# Reshaping a nanobody against a Sen15 domain protein

The target is the tRNA-splicing endonuclease subunit Sen15 domain-containing protein from Komagataella.

Target sequence: MSLLDVVQTNLEHFHFWTHVNILDDFVIQGYPKESLTKNTAQDTLEFVYPAHISQNLSLSDIEGIFNRIDRLLGVRPKRIVIGVVTDDGSVVYYFAHEGLIKPSKV

Starting nanobody, numbered sequentially along the chain: QVQLQESGGGLVQAGGSLRLSCAASGSTSSISAMGWYRQAPGKEREFVAAIKRDGSTNYADSVKGRFTISRDNAKNTVYLQMNSLKPEDTAVYYCAVVRRTGGIKRYWGQGTQVTVSS

Co-folded model of the target and the binder:
């Protein structure tokens, strides 16, 4: 089961995200059950990059994720979510802005 | 709030060409990008091409040099010229538009079948 599959299942089954799709074998996109932050419109498309807990994501890695989403969608999101998969298959979520990472709820 | 109508699909021989069109209607003033995705049976929907309002374009590596995306901003219509078609291009092609009105919203068309026979 890939990291993409683990995170997709977690978002759909445990967090009840809707319209969940895998984009270009790279990120999961979808609509959270409710807005992830209070200043985000309720029907905003969110993007989740799956990573293993052992991965070290640099700032340039994060920039590359934003660039690829921009290329694929034709629009750059203001932030994304990183779904960190632990060895027991649980997923911890963080917000990433260009140059900044914060804990996230989903 | 945005409705999309694709056209131009069909059956074509390998090496042939097709031109897809997609007209957007409804709340179109905030459309920032338009594009095409495709889905073959048993596969995930994959990116093909996108064009921003400023005319800049992006293509999947598998179609680069063979496909050309363009848009008519006045008609809110996006086109995909597909040349040198291969059997692996066989898929349902979906038009997509992206609006930015505080957050990103994406709308999908119903799809048009493209079948490339060898």
């Amino acid at each position: 089961m890939s990291l993409l599959d683990v995170v997709q299942t977690n978002l759909e089954h445990f967090h009840f995200w809707t319209h969940v799709n895998i984009l270009d074998d790279f990120v999961i996109q979808g609509y959270p059950k409710e807005s992830l932050t209070k200043n985000t419109a309720q029907d905003t498309l969110e993007f989740v990059y799956p990573a293993h807990i052992s991965q070290n994501l640099s700032l340039s890695d994060i920039e590359g994720i934003f660039n690829r989403i921009d290329r694929l969608l034709g629009v750059r999101p203001k932030r994304i979510v990183i779904g960190v998969v632990t060895d027991d298959g649980s997923v911890v979520y963080y917000f990433a802005h260009e140059g900044l990472i914060k804990p996230s709820k989903v | 709030q945005v409705q999309l109508q694709e056209s131009g699909g069909g059956l074509v021989q390998a090496g042939g060409s097709l031109r897809l069109s997609c007209a957007a209607s409804g709340s179109t003033s905030s459309i920032s990008a338009m594009g095409w995705y495709r889905q073959a049976p048993g596969k995930e929907r994959e990116f093909v091409a996108a064009i921003k309002r400023d005319g800049s374009t992006n293509y999947a590596d598998s179609v680069k040099g063979r496909f050309t995306i363009s848009r008519d901003n006045a008609k809110n219509t996006v086109y995909l010229q597909m040349n040198s078609l291969k059997p692996e291009d066989t898929a349902v092609y979906y038009c997509a538009v992206v609006r930015r009105t505080g957050g990103i919203k994406r709308y999908w068309g119903q799809g048009t079948q493209v079948t490339v026979s060898s």

Every structure and change in binding below is a computer prediction rather than a measurement.

## CDR1 and CDR3

The first variant makes A33S, V98Y and R100D in a nanobody with no reliably modelled position on the target, and so no starting contacts. Would you estimate that they improve, impair or maintain binding? They likely improve it greatly, and this variant becomes the template, the design on which further substitutions are made.

S33 rests on target L73 and hydrogen-bonds to its backbone. Y98 hydrogen-bonds to target Q29 and lies against L45 and L73, while D100 only grazes target V75 and R76. Tyrosine's ring and hydroxyl plausibly suit this partly greasy, partly polar patch, though no substitution is tested alone.

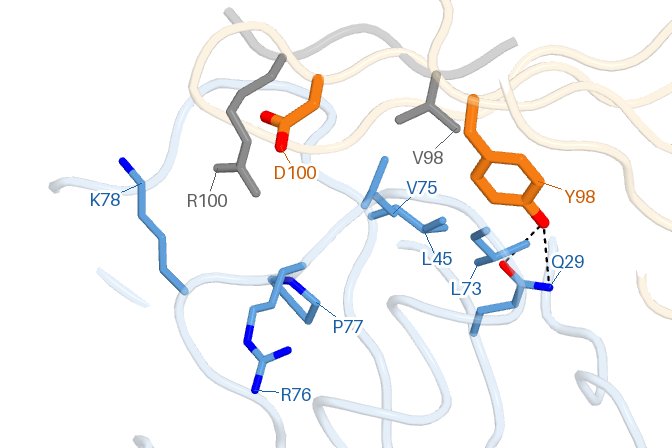
V98Y and R100D near target Q29, L45, L73 and R76, with old side chains gray, new ones orange and target residues blue. Dashes in these pictures mark polar contacts in a single prediction; the text goes by what most predictions agree on, which may be fewer bonds.

Next come S32R, I104V and R106L. S32 skims target residues 73–75, and I104 pairs backbones with target L45 while touching F47, V75 and P77. R106 hydrogen-bonds to target H19, N21, Q29 and Y31. In the model, does the complex tighten or loosen? It tightens, and all three join the template.

R32 bonds to the backbone of target G74 and leans on V75. V104 keeps the backbone pairing, and L106 retains contact with target L45 and its backbone bond to Y31. The old arginine's other hydrogen bonds appear dispensable.

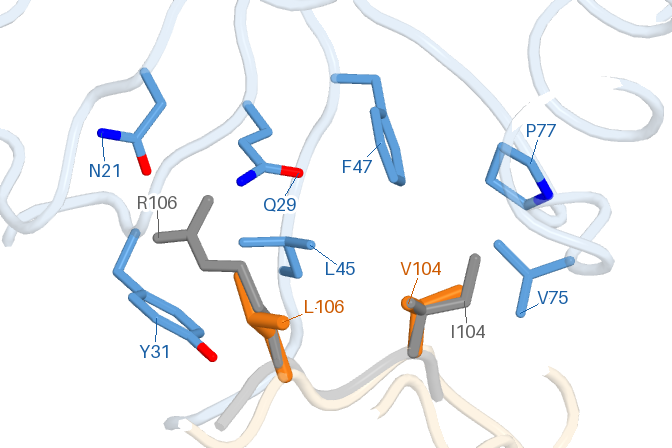
I104V and R106L beside target N21, Q29, Y31, L45 and V75.

N58 bonds to the backbone of target R71, Y98 bonds to target Q29, and V104 nestles among target L45, F47 and V75. Would N58W, Y98F and V104W tighten or loosen the predicted grip? Loosen it sharply. The binder can no longer be placed with confidence. Losing the tyrosine hydroxyl or crowding the interface with tryptophans could be responsible.

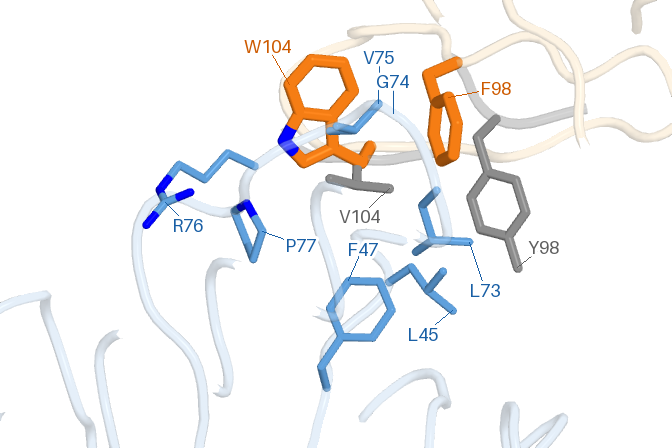
V104W and Y98F with target L45, F47, L73 and V75.

R32Y and S33P replace the CDR1 residues that bond to the target backbone at G74 and L73. Would they help or hurt the interaction? Hurt it badly, the model predicts. The binder shifts, Y32 merely brushes target L73, and P33 finds no lasting partner. Proline cannot donate a hydrogen bond and restricts the loop, which may contribute.

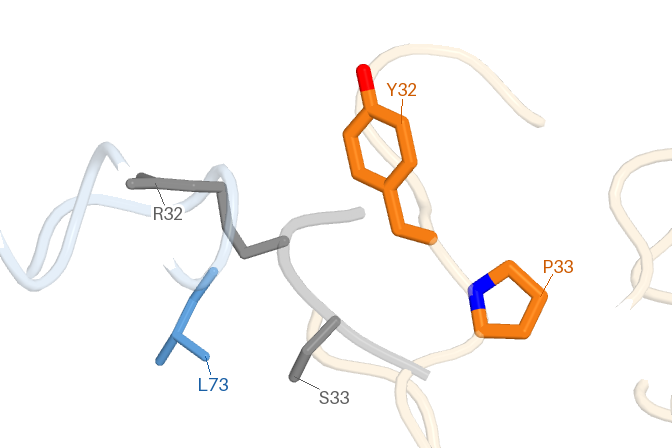
R32Y and S33P near target L73, with the template laid onto the variant's pose.

S33P, Y98R and L106S alter residues that hydrogen-bond to target L73, Q29 and Y31, respectively. Would they compromise the binder's hold? Yes, likely by a wide margin. No dependable arrangement emerges, perhaps because a charge and a small polar group make poor neighbours for target L45 and L73.

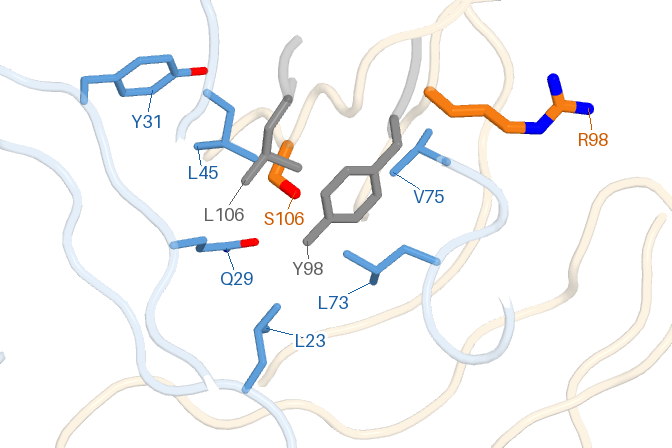
Y98R and L106S laid onto the template's pose, near target Q29, Y31, L45 and L73.

S33 bonds to target L73, the G102 backbone bonds to target K78, and K105 forms a salt bridge with target D43. Do S33N, G102N and K105N improve, impair or maintain binding? They likely impair it severely. The model settles on no clear complex. Neutral asparagine cannot replace the salt bridge, which is one possible cause.

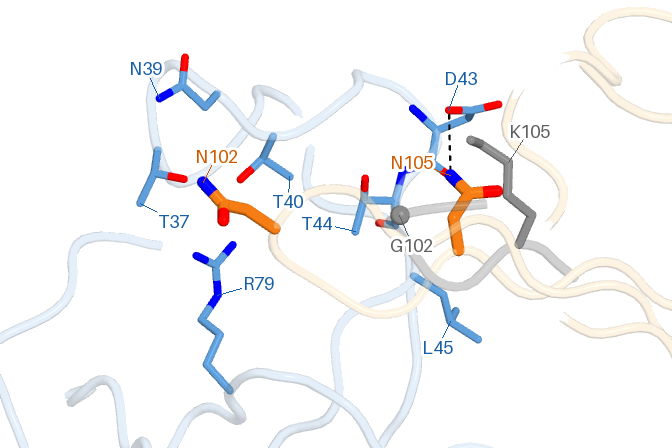
K105N and G102N near target N39, T40, D43 and T44.

## The surface around target L45, L73 and D43

A50L enlarges a CDR2 residue that hardly reaches target L72, while V104I restores isoleucine beside target L45, F47 and V75. Does the modelled complex tighten or loosen? It tightens, and both substitutions enter the template.

L50 now sits against target L73. I104 keeps its backbone pairing and trades contact with target F47 for R76 and P77. Both side chains may fill the available space better, though their contributions cannot be separated.

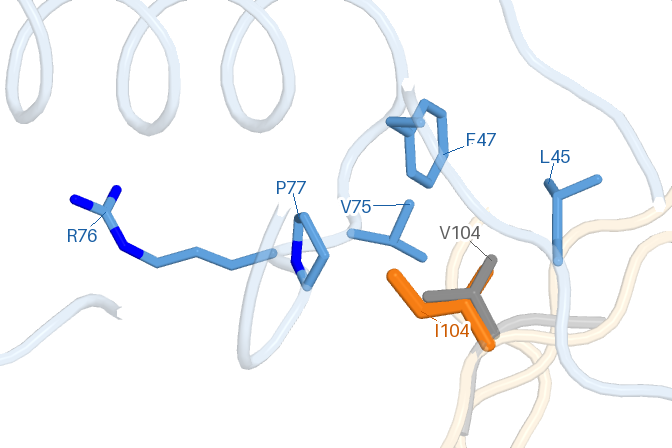
V104I among target L45, F47, V75, R76 and P77.

K105 pairs with target D43, and L106 touches target L45 and bonds to Y31. Would K105P and L106V tighten or loosen the grip? Loosen it greatly, by prediction. The binder's position becomes uncertain. Proline removes the positive charge and may also distort a stretch that relies on backbone hydrogen bonds.

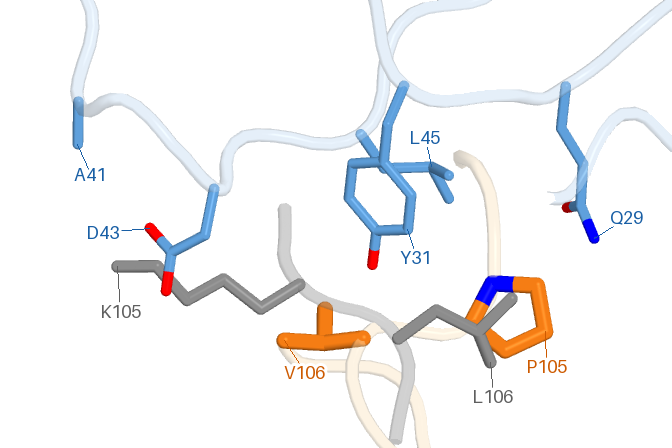
K105P and L106V laid onto the template's pose, near target Y31, D43 and L45.

G102E, I104W and L106A change the glycine bonded to target K78 and two residues lying against target L45. Would they help or hurt? The predicted interaction suffers heavily. With no trustworthy placement, the cause is a guess: tryptophan may be too bulky, and alanine too short to cover target L45.

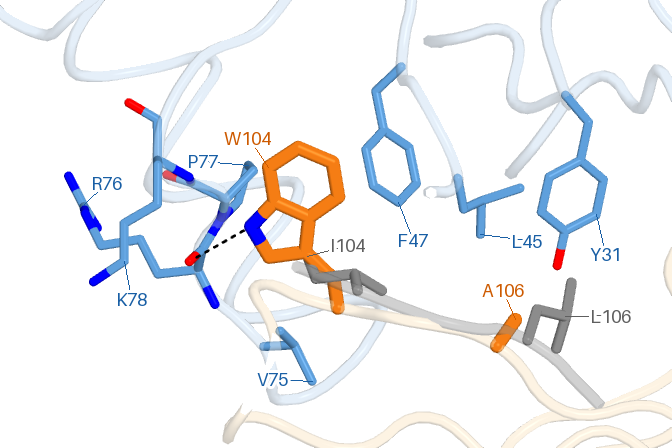
I104W and L106A with target Y31, L45, V75 and P77.

Y98 spans target Q29, L45, L73 and V75, while G102 and K105 engage target K78 and D43. Would Y98T, G102R and K105E compromise the hold? Yes, likely to a large degree.

The binder moves, T98 keeps only target L73 and V75, and R102 meets target A41. E105 places a negative charge beside target D43, presumably turning attraction into repulsion.

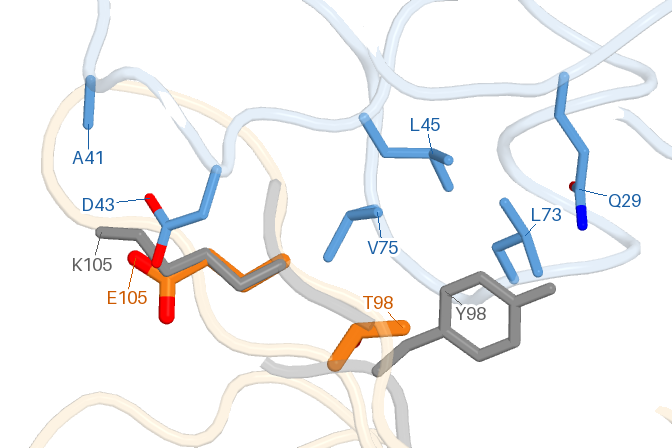
Y98T and K105E beside target Q29, D43, L73 and V75.

Y98W, D100I and G102S replace the tyrosine bonded to target Q29, an aspartate just within reach of target R76, and the glycine bonded to target K78. Is binding likely to improve, decline or stay level? It likely declines steeply.

Both hydrogen bonds survive and I100 gains target V75, but W98 loses target L45 and V75. The larger ring may fit this patch less well.

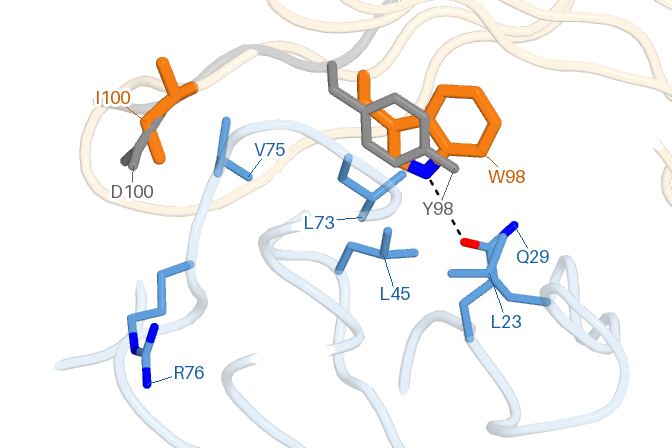
Y98W and D100I with target Q29, L45, L73, V75 and R76.

## CDR2 and the end of the target helix

S33 and K52 bond to the target backbone at L73 and R71, and I104 contacts target L45 and residues 75–77. In the model, do S33N, K52H and I104M tighten or loosen the complex? They loosen it considerably.

N33 bonds to target L72 instead, H52 touches only target G74, and M104 loses target R76 and P77. Binder L50 also leaves target L73, so several small losses may add up.

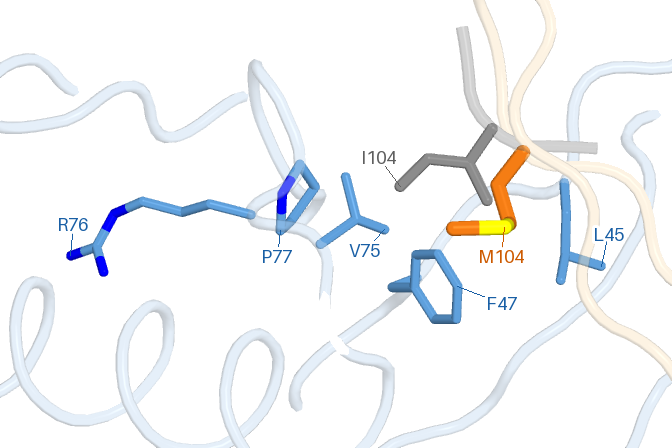
I104M among target L45, F47, V75, R76 and P77.

S33V, K52R and L106T change residues bonded to target L73, R71 and Y31. Would they tighten or loosen the computed grip? Loosen it substantially.

R52 and T106 add hydrogen bonds to target L72 and Y31, but V33 loses its bond. Binder R32, Y37 and L50 also lose packing contacts, which may outweigh the polar gains.

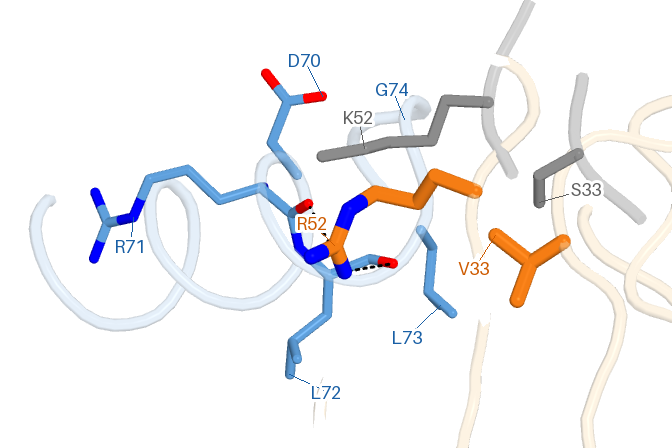
K52R and S33V beside target R71, L72, L73 and G74.

L50 and N58 rest on target L73 and L72, and K105 pairs with target D43. Would L50Y, N58Q and K105S help or hurt the predicted interaction? Hurt it a great deal.

Y50 and Q58 keep those partners, while S105 exchanges the salt bridge for a bond to the target D43 backbone. The missing charge is a plausible cause, though binder Y37 also loses its bond to target Q29.

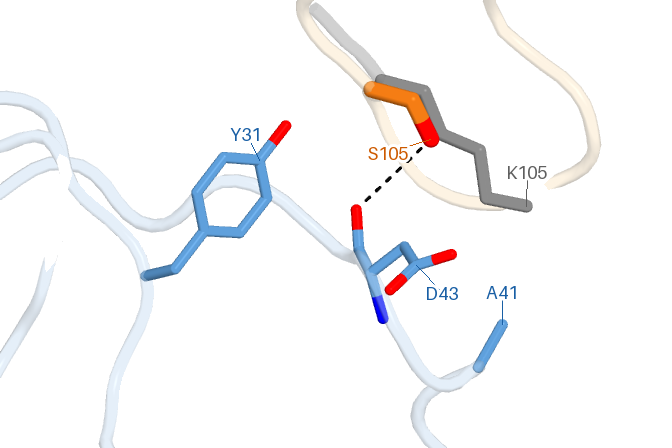
K105S near target Y31, A41 and D43.

## The target loop from V75 to K78

R32 touches target V75, N58 touches target L72, and G102 bonds to target K78. Would R32F, N58L and G102Q compromise the hold? Yes, the model predicts a large loss.

F32 and L58 preserve their contacts, and F32 adds target L73. Q102 loses the backbone bond and only skims target A41 and T44. Glycine may permit a loop shape that glutamine resists, but the contacts alone hardly explain so large a drop.

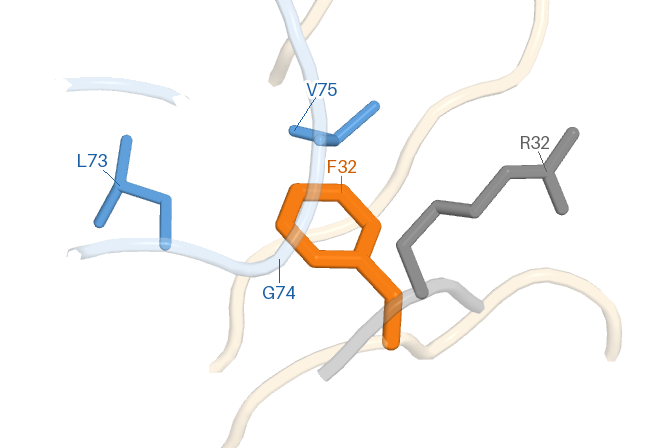
R32F beside target L73, G74 and V75.

Y98 bonds to target Q29, G103 lightly touches target T44, and I104 lies between target L45 and residues 75–77. Do you expect Y98F, G103E and I104S to improve, impair or maintain binding? They likely impair it greatly. No convincing complex forms, possibly because the tyrosine hydroxyl and a hydrophobic anchor disappear together.

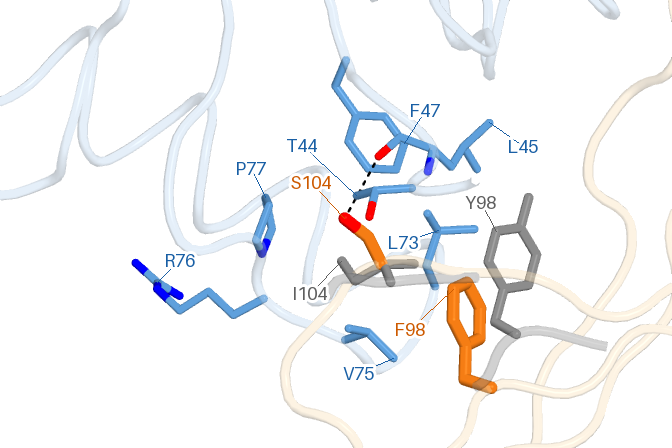
I104S and Y98F with target T44, L45, L73, V75 and P77.

## The whole interface

The best design is the template completed by A50L and V104I, and it is predicted to bind far better than the start. It carries S32R, S33 in place of alanine, A50L, V98Y, R100D and R106L, with isoleucine back at 104.

Final nanobody: QVQLQESGGGLVQAGGSLRLSCAASGSTSSIRSMGWYRQAPGKEREFVALIKRDGSTNYADSVKGRFTISRDNAKNTVYLQMNSLKPEDTAVYYCAVYRDTGGIKLYWGQGTQVTVSS

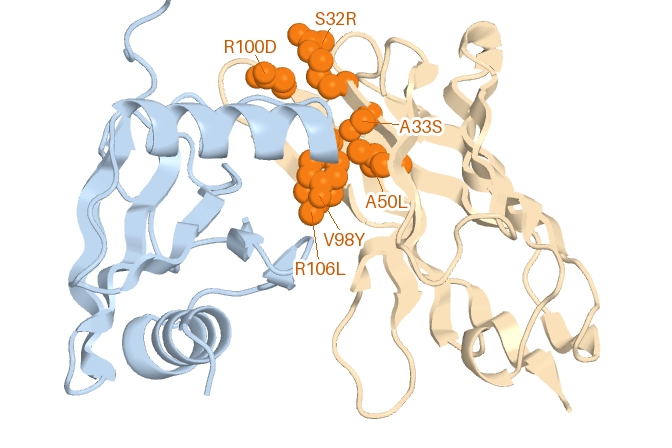
The final complex, with the target pale blue, the binder pale orange and side chains that differ from the start as orange spheres.

The predictions favor a binder that covers target L45, L73 and V75 with hydrophobic side chains of suitable size: leucine at binder positions 50 and 106, isoleucine or valine at 104, and tyrosine at 98, which also bonds to target Q29. Around these, they favor S33 and K52 to bond to the backbone at the target helix's end, a flexible G102 near target K78, and a positive K105 opposite target D43. Binder R32 and N58 add packing, while framework Y37 and E44 bond to target Q29 and Q8.

Because substitutions come in groups, each preference is an inference. With that caution, the predictions argue against proline at 33 or 105, tryptophan or serine at 104, a neutral or negative residue at 105, and replacing Y98 or G102.